Client: What is the target, and where does the binder sit?

Consultant: It is a Mycobacterium protein annotated as an ABC transporter substrate-binding protein, possibly just one domain. A nanobody lies against a largely helical surface of nonpolar patches and charged side chains. The structures and outcomes discussed here are computed, not measured, and real binding may differ.

Client: These are the sequences, each numbered sequentially rather than by an antibody scheme.

Target: MTIDRSPSNASTLASADVEHAASFVTRVLGPLAAADEDTYRVATTLAVYLQENRSRARAARRLTVHPNTVSYRVNQAERILGRSIDTDTLELSVALALLPALPRLAHRHATEL

Starting nanobody: QVQLVESGGGLVQAGGSLRLSCAASGYTFGDYPMGWFRQAPGKEREGVAAMASLLGITLYADSVKGRFTISRDKGKNTVYLQMDSLKPEDTATYYCAAADPGTFRREYQHWGQGTQVTVSS

Predicted starting complex, target first:
């Protein structure tokens, strides 16, 4: 499952993709993108929960935590985001997928914290 | 448990091409972001390219965009870096790395040993 790997005119935008990806993640996640371990644990839990189609049980199994921990962290993520995650989560899912790939790649992301 | 082994480095003239390979074991395809980093003598290690798991989105540093291409062959658990139009400033040790979100640390936790790329003028 790969996006077209043959860059075309878009390869001129590949470096902007890193900086634009970092800006996008910051815009979409806000404080949820913070680098501290507690906040990252919340973000990671939300990411897995959404990947598992909002199944607390499957997310808990994948993360090796209790389902109540998943519920607690998802509620915390909603409070940090200031929104429900019941609908309109495409941008959120993309931002959460990008977050673990960005360390040491995006200078703006590293310096703005 | 995750092991990453780079290969494909060498000496090449400016304008030339090289293809780096990173063989991964213990890594499930699509589960972990993977990236290429490089470090020249006396310089800090810098990110070159990464492939995020979701939809295979690729990210590139400004200095290599349009010249380098990251790709993956999930049948062999191998990630590649095709490097074209090489310049002397691309001379560095290149490292493959993988991030494991399940560790709850925002870092690339798994690193290969590195492969040397030297670009002569």
């Amino acid at each position: 499952m790969t996006i077209d790997r043959s860059p075309s005119n878009a390869s001129t935008l590949a470096s902007a993709d890193v900086e634009h990806a970092a800006s996008f993640v910051t815009r979409v996640l806000g404080p949820l993108a913070a680098a501290d371990e507690d906040t990252y644990r919340v973000a990671t839990t939300l990411a897995v929960y959404l990947q598992e189609n909002r199944s607390r049980a499957r997310a808990a199994r994948r993360l090796t935590v209790h389902p109540n921990t998943v519920s607690y962290r998802v509620n915390q993520a909603e409070r940090i985001l200031g929104r429900s995650i019941d609908t309109d989560t495409l941008e959120l899912s993309v931002a959460l997928a990008l977050l673990p790939a960005l360390p040491r790649l995006a200078h703006r992301h590293a310096t703005e914290l | 448990q995750v092991q990453l082994v780079e290969s494909g480095g060498g000496l090449v003239q400016a304008g030339g091409s090289l293809r780096l390979s990173c063989a991964a074991s213990g890594y499930t395809f699509g589960d972990y972001p993977m990236g290429w980093f490089r470090q020249a003598p006396g310089k800090e290690r810098e990110g070159v390219a990464a492939m995020a798991s979701l939809l295979g989105i690729t990210l590139y540093a400004d200095s290599v965009k349009g010249r380098f291409t990251i790709s993956r062959d999930k049948g062999k658990n191998t990630v590649y870096l095709q490097m074209d139009s090489l310049k002397p400033e691309d001379t560095a040790t290149y490292y493959c790395a993988a991030a494991d979100p399940g560790t709850f640390r925002r870092e690339y936790q798994h690193w290969g040993q590195g492969t040397q790329v030297t670009v002569s003028s």

All replacements are in the binder. What does R106→K in CDR3 do?

Consultant: It is predicted to be severely damaging. R106 hydrogen-bonds to the backbone of target A33 and lies against A35, Y40, L99, P103 and L113. With lysine, no reliable pose emerges. The charge is retained, so arginine's reach and flat, hydrogen-bonding tip probably matter.

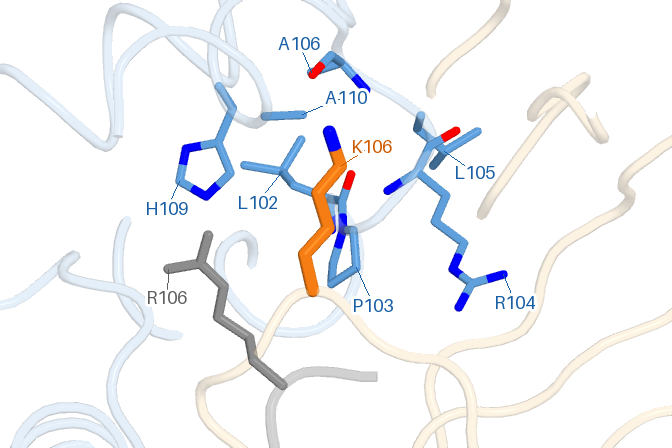
R106→K laid onto the earlier pose near target L102, P103 and R104, with the old side chain gray, the new one orange and target residues blue. These views use one predicted model apiece and draw its polar contacts as dashes; only those that persist from model to model count as bonds in the text.

Client: What about L59→F in CDR2 with F104→S in CDR3?

Consultant: Predicted binding is greatly reduced. L59 rests on target L98, and F104 on target R41, T44 and L63. The new design has no dependable placement. Either crowding at 59 or lost surface at 104 could be responsible.

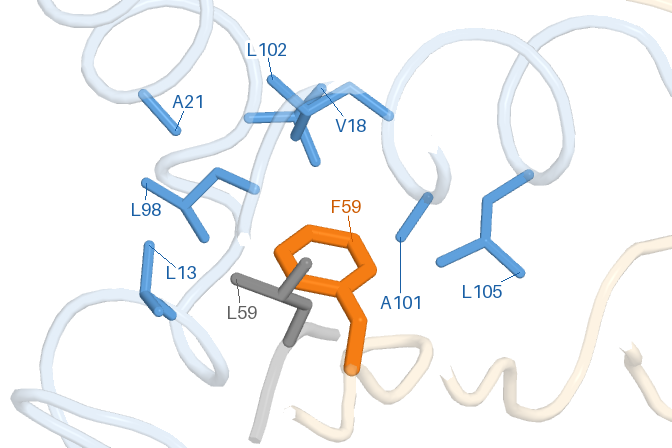
L59→F with target V18, L98 and L105.

Client: And T58→G in CDR2 with F104→T?

Consultant: The pair is predicted to improve binding, and this design becomes the current lead. T58 has no consistent partner, whereas G58 forms backbone hydrogen bonds with target A14 and A16. T104 trades the ring's contacts for a hydrogen bond to target E37. The pose shifts, adding a backbone bond from binder G56 to target L13 and contacts from binder M51 and L55 to target T12 and A97, respectively. Glycine may let the backbones pair, though neither replacement is isolated.

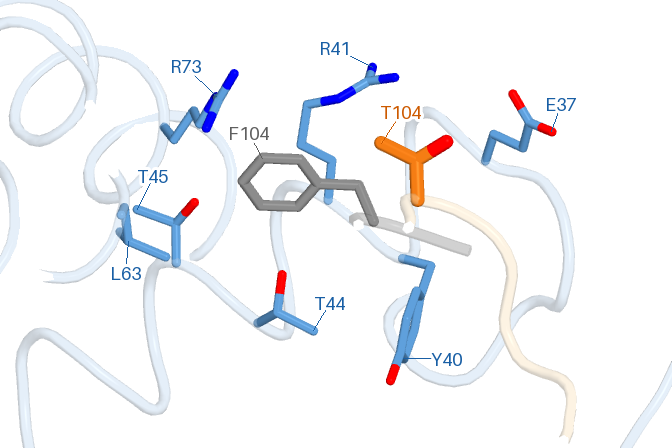
F104→T with target E37, Y40 and R41.

Client: How does A52→V in CDR2 fare?

Consultant: The modelled interaction gets stronger, so V52 joins the current lead. A52 contacts target L98, while valine meets A97, perhaps filling this nonpolar patch better. Binder M51 moves from target T12 to L13, and binder L59 gains target L105. The G56 bond to target L13 is lost, as is binder I57's contact with target L98.

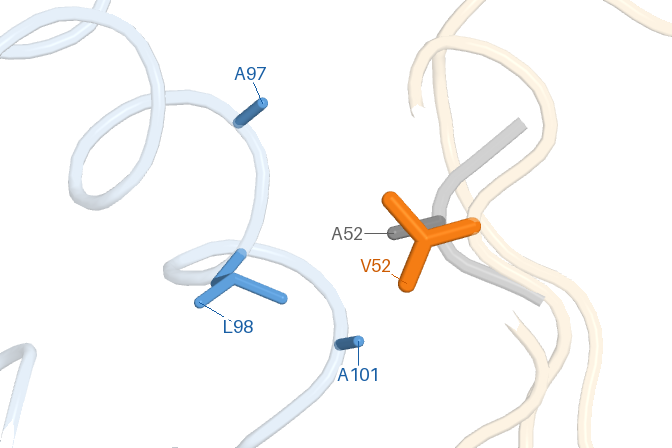
A52→V with target A97, L98 and A101.

Client: What follows from R105→N and Y108→S in CDR3?

Consultant: They are predicted to weaken binding sharply. R105 lies against target E37, while Y108 hydrogen-bonds to the backbone of target A101 and touches A101 and P103. The nanobody adopts another pose, where neither shorter side chain has a lasting partner.

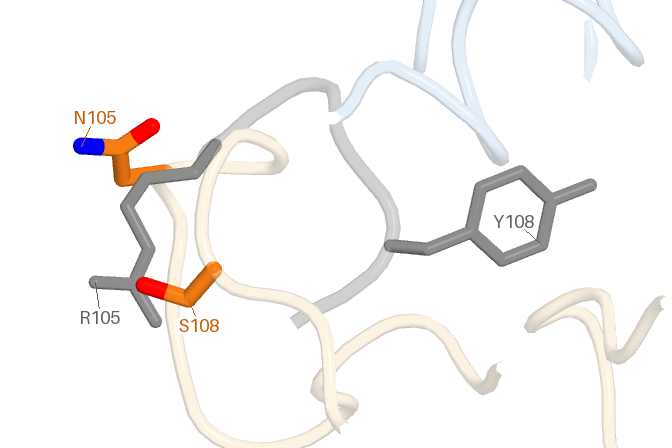
R105→N and Y108→S, with the old binder laid onto the new pose and no target residue close enough to draw.

Client: What about L54→F in CDR2 with Y108→N?

Consultant: Predicted binding is essentially unchanged, and the current lead stays. In a different pose, position 54 exchanges target Q51 and A97 for H20, A21, F24 and L98, while N108 loses the tyrosine's contacts. The new aromatic contacts may offset that loss.

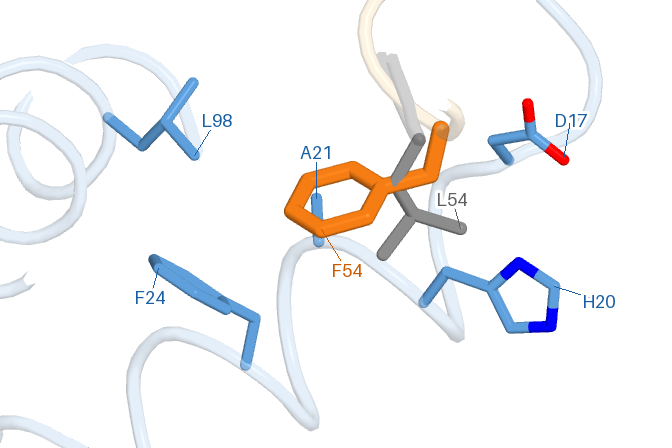
L54→F near target H20, A21, F24 and L98, with the old binder laid onto the new pose.

Client: And L59→D with R105→W?

Consultant: This design is predicted to be highly damaging to the interaction, and its position on the target is uncertain. L59 sits among target V18, L98 and L105, where burying a carboxylate is probably costly. Tryptophan also removes the positive charge beside target E37, so either could contribute.

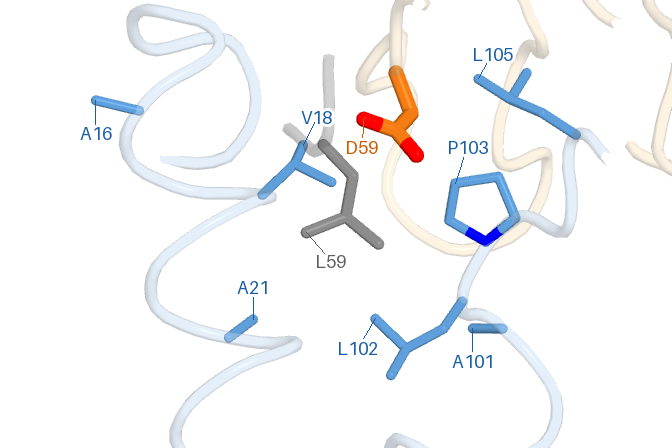
L59→D with target V18, A21 and L105.

Client: What do E107→H and Y108→R do in CDR3?

Consultant: The modelled interaction gets much weaker. E107 only grazes target P103 and R104, but Y108 supplies the bond to target A101. The nanobody settles elsewhere, with H107 brushing target T87 and D88, and R108 brushing D88. Such light contacts seem poor compensation.

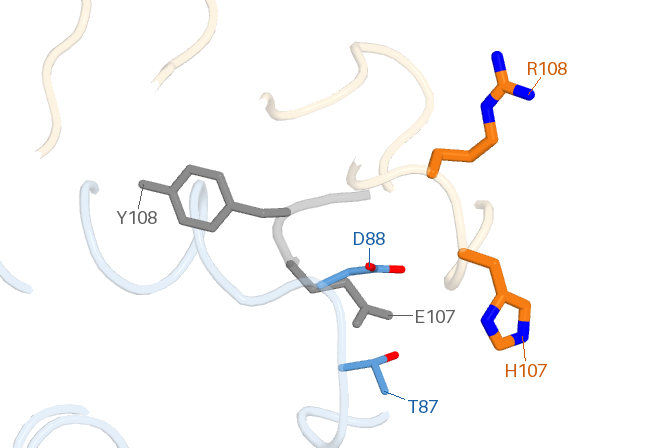
E107→H and Y108→R near target T87 and D88, with the old binder laid onto the new pose.

Client: How about L54→S with I57→L in CDR2?

Consultant: They are predicted to be advantageous, and both enter the current lead. L54 contacts target Q51 and A97, whereas serine just skims A97. I57 only brushes target L13, A14 and A16, but leucine settles against A14, S15 and A16. Binder G47 gains a backbone bond to target R104, and binder R105 a salt bridge to target E37. Binder A50 and Y108 loosen from target L105 and P103, respectively. Leucine's shape may suit the target strand better, but the credit cannot be divided.

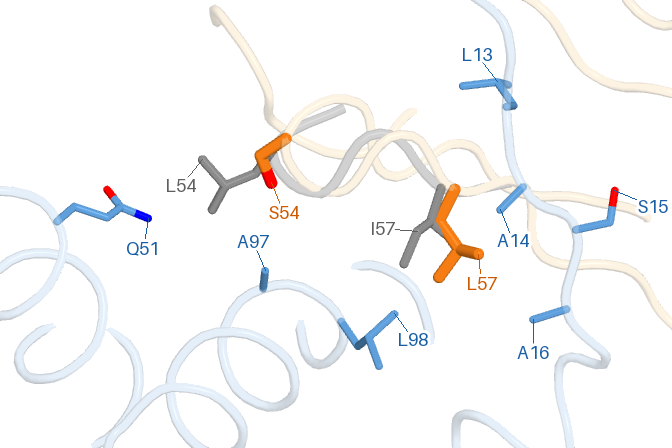
L54→S and I57→L with target A14, S15, A16 and A97.

Client: What happens with T103→S in CDR3 and Y108→N?

Consultant: Predicted binding is markedly reduced. Position 103 loses a faint contact with target Y40, and in an altered pose N108 gives up target A101 to graze D88. Losing tyrosine is the likelier cause, although N108 is tolerated in the prediction alongside F54.

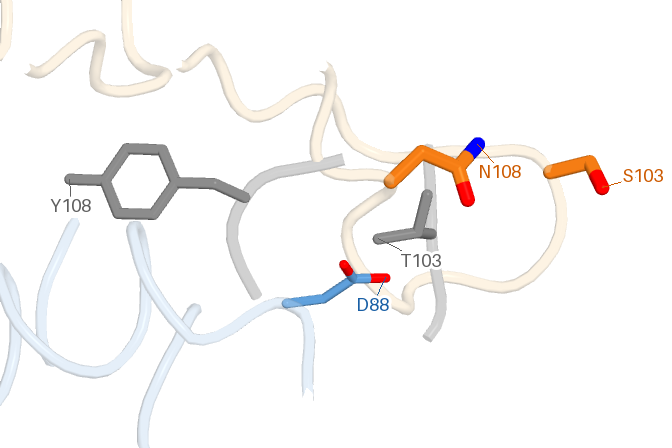
T103→S and Y108→N near target D88, with the old binder laid onto the new pose.

Client: And P33→K in CDR1?

Consultant: It is predicted to impair binding severely. P33 nestles against target P100 and A101, and lysine leaves the complex without a credible pose. A long, charged side chain probably fits badly against this close, nonpolar surface.

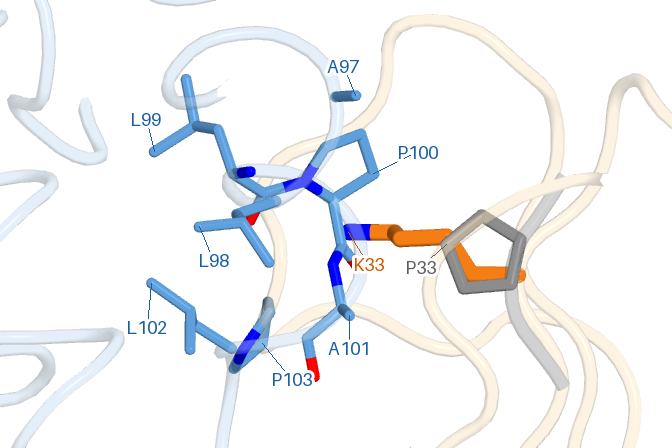
P33→K laid onto the earlier pose near target P100 and A101.

Client: What about G58→H with Y108→F?

Consultant: The modelled interaction gets far weaker, and no trustworthy arrangement emerges. Histidine may obstruct G58's backbone pairing with target A14 and A16. Phenylalanine keeps the ring but lacks the hydroxyl that presumably bonds to target A101. The two effects cannot be separated.

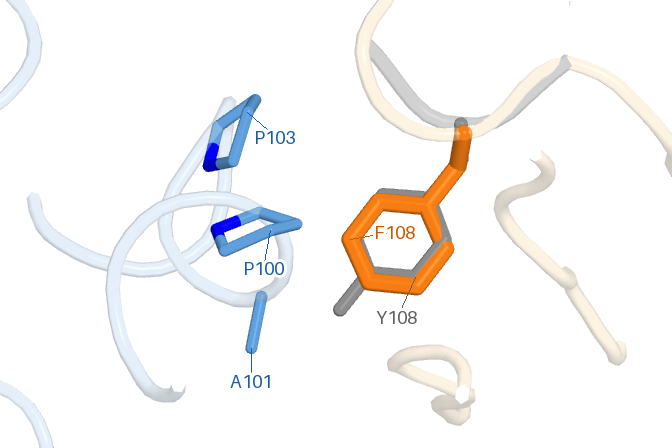
Y108→F laid onto the earlier pose near target P100, A101 and P103.

Client: How do P33→D and G58→T fare?

Consultant: They are predicted to be very damaging, with the docking left unresolved. Aspartate brings charge to where proline meets target P100 and A101. Threonine restores the starting residue, which lacks glycine's bonds to target A14 and A16 in the original pose.

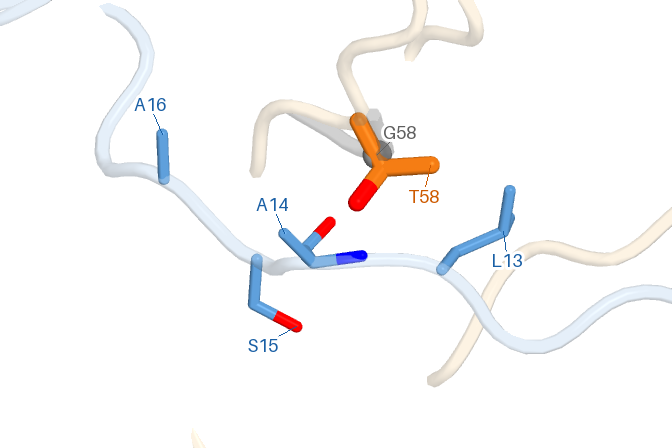
G58→T laid onto the earlier pose near target A14, S15 and A16.

Client: And G58→T with R106→Y?

Consultant: Predicted binding is drastically reduced, with no convincing pose. Besides the risk to the strand pairing, tyrosine may be unable to copy arginine's bond to target A33 and its fit among A35, Y40, L99 and P103. That would agree with the lysine result, without isolating the cause.

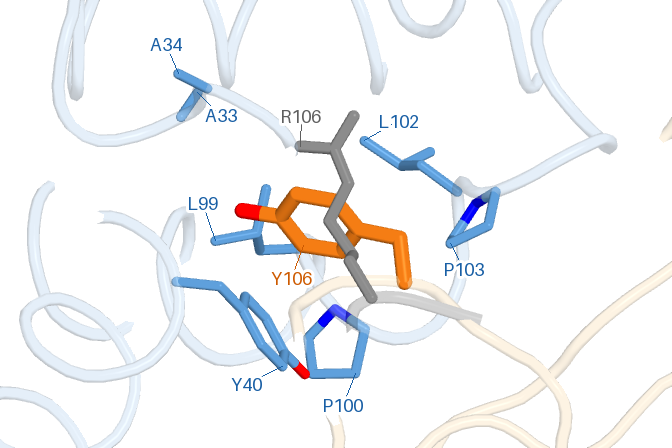
R106→Y laid onto the earlier pose near target A33, Y40, L99 and P103.

Client: What does R105→N do alone?

Consultant: It is predicted to weaken binding, though less than when paired with Y108→S. The salt bridge to target E37 disappears, and asparagine only brushes E37 and Y40. A long, positive side chain appears useful here.

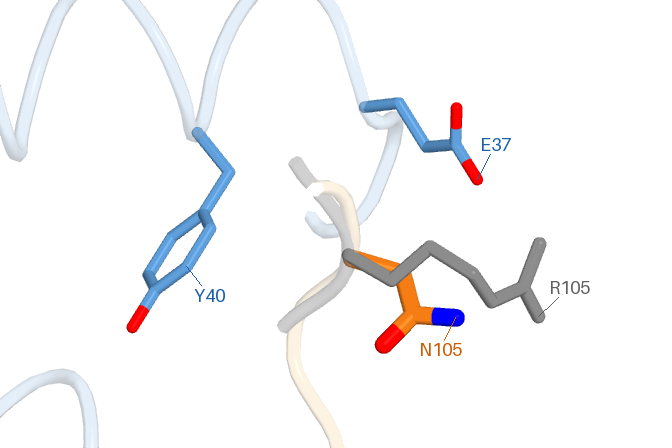
R105→N with target E37 and Y40.

Client: What about A50→F in CDR2 with S54→W?

Consultant: They are predicted to impair binding substantially. A50 lightly touches target A101 and L105, while F50 grazes only A101. W54 meets target A97 more fully than serine does, and binder R106 gains a bond involving the backbone with target R104. However, the pose shifts, pulling binder L59 off target V18 and L105, and binder Y108 out of close contact with target A101. The added bulk may pry the surfaces apart.

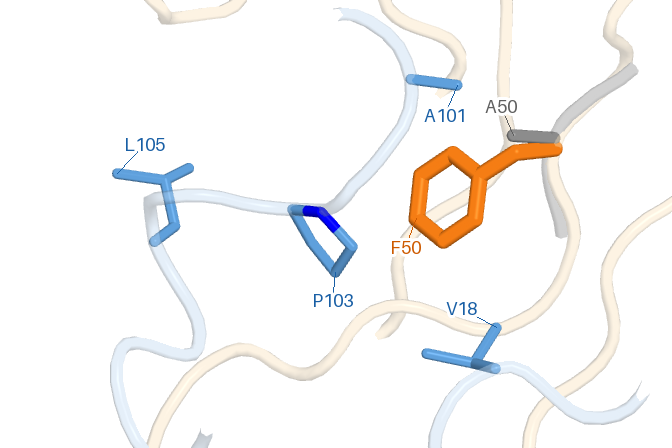
A50→F with target V18, A101 and L105.

Client: Which design is best overall?

Consultant: The one carrying A52→V, L54→S, I57→L, T58→G and F104→T. Its predicted binding is greatly improved over the start, and its interface is modelled with confidence.

Final nanobody: QVQLVESGGGLVQAGGSLRLSCAASGYTFGDYPMGWFRQAPGKEREGVAAMVSSLGLGLYADSVKGRFTISRDKGKNTVYLQMDSLKPEDTATYYCAAADPGTTRREYQHWGQGTQVTVSS

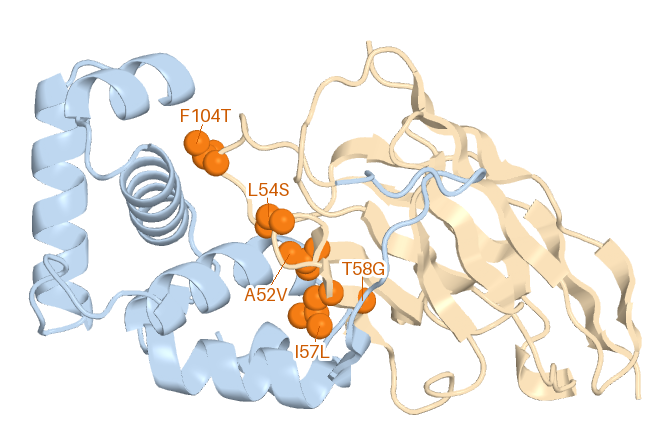
The final complex, with the target pale blue, the binder pale orange and side chains that differ from the start as orange spheres.

Client: So what does this target want from a binder?

Consultant: The predictions favor backbone pairing with the target strand around A14 to V18, supplied by binder G56, G58 and Y60, with L57 alongside. They favor moderately sized nonpolar side chains at binder 52, 55 and 59 against the patch around target A97 and L98, and proline at 33 against target P100 and A101. In CDR3, they favor R106 reaching the backbone of target A33, R105 pairing with target E37, and Y108 bonding to target A101. Small polar residues suffice at binder 54 and 104.

They disfavor charge at binder 33, lysine at 106 and a short neutral residue at 105. On the weaker evidence of paired replacements, they also discourage anything larger than glycine at 58, charge or a ring at 59, large rings at 50 and 54 together, and giving up Y108.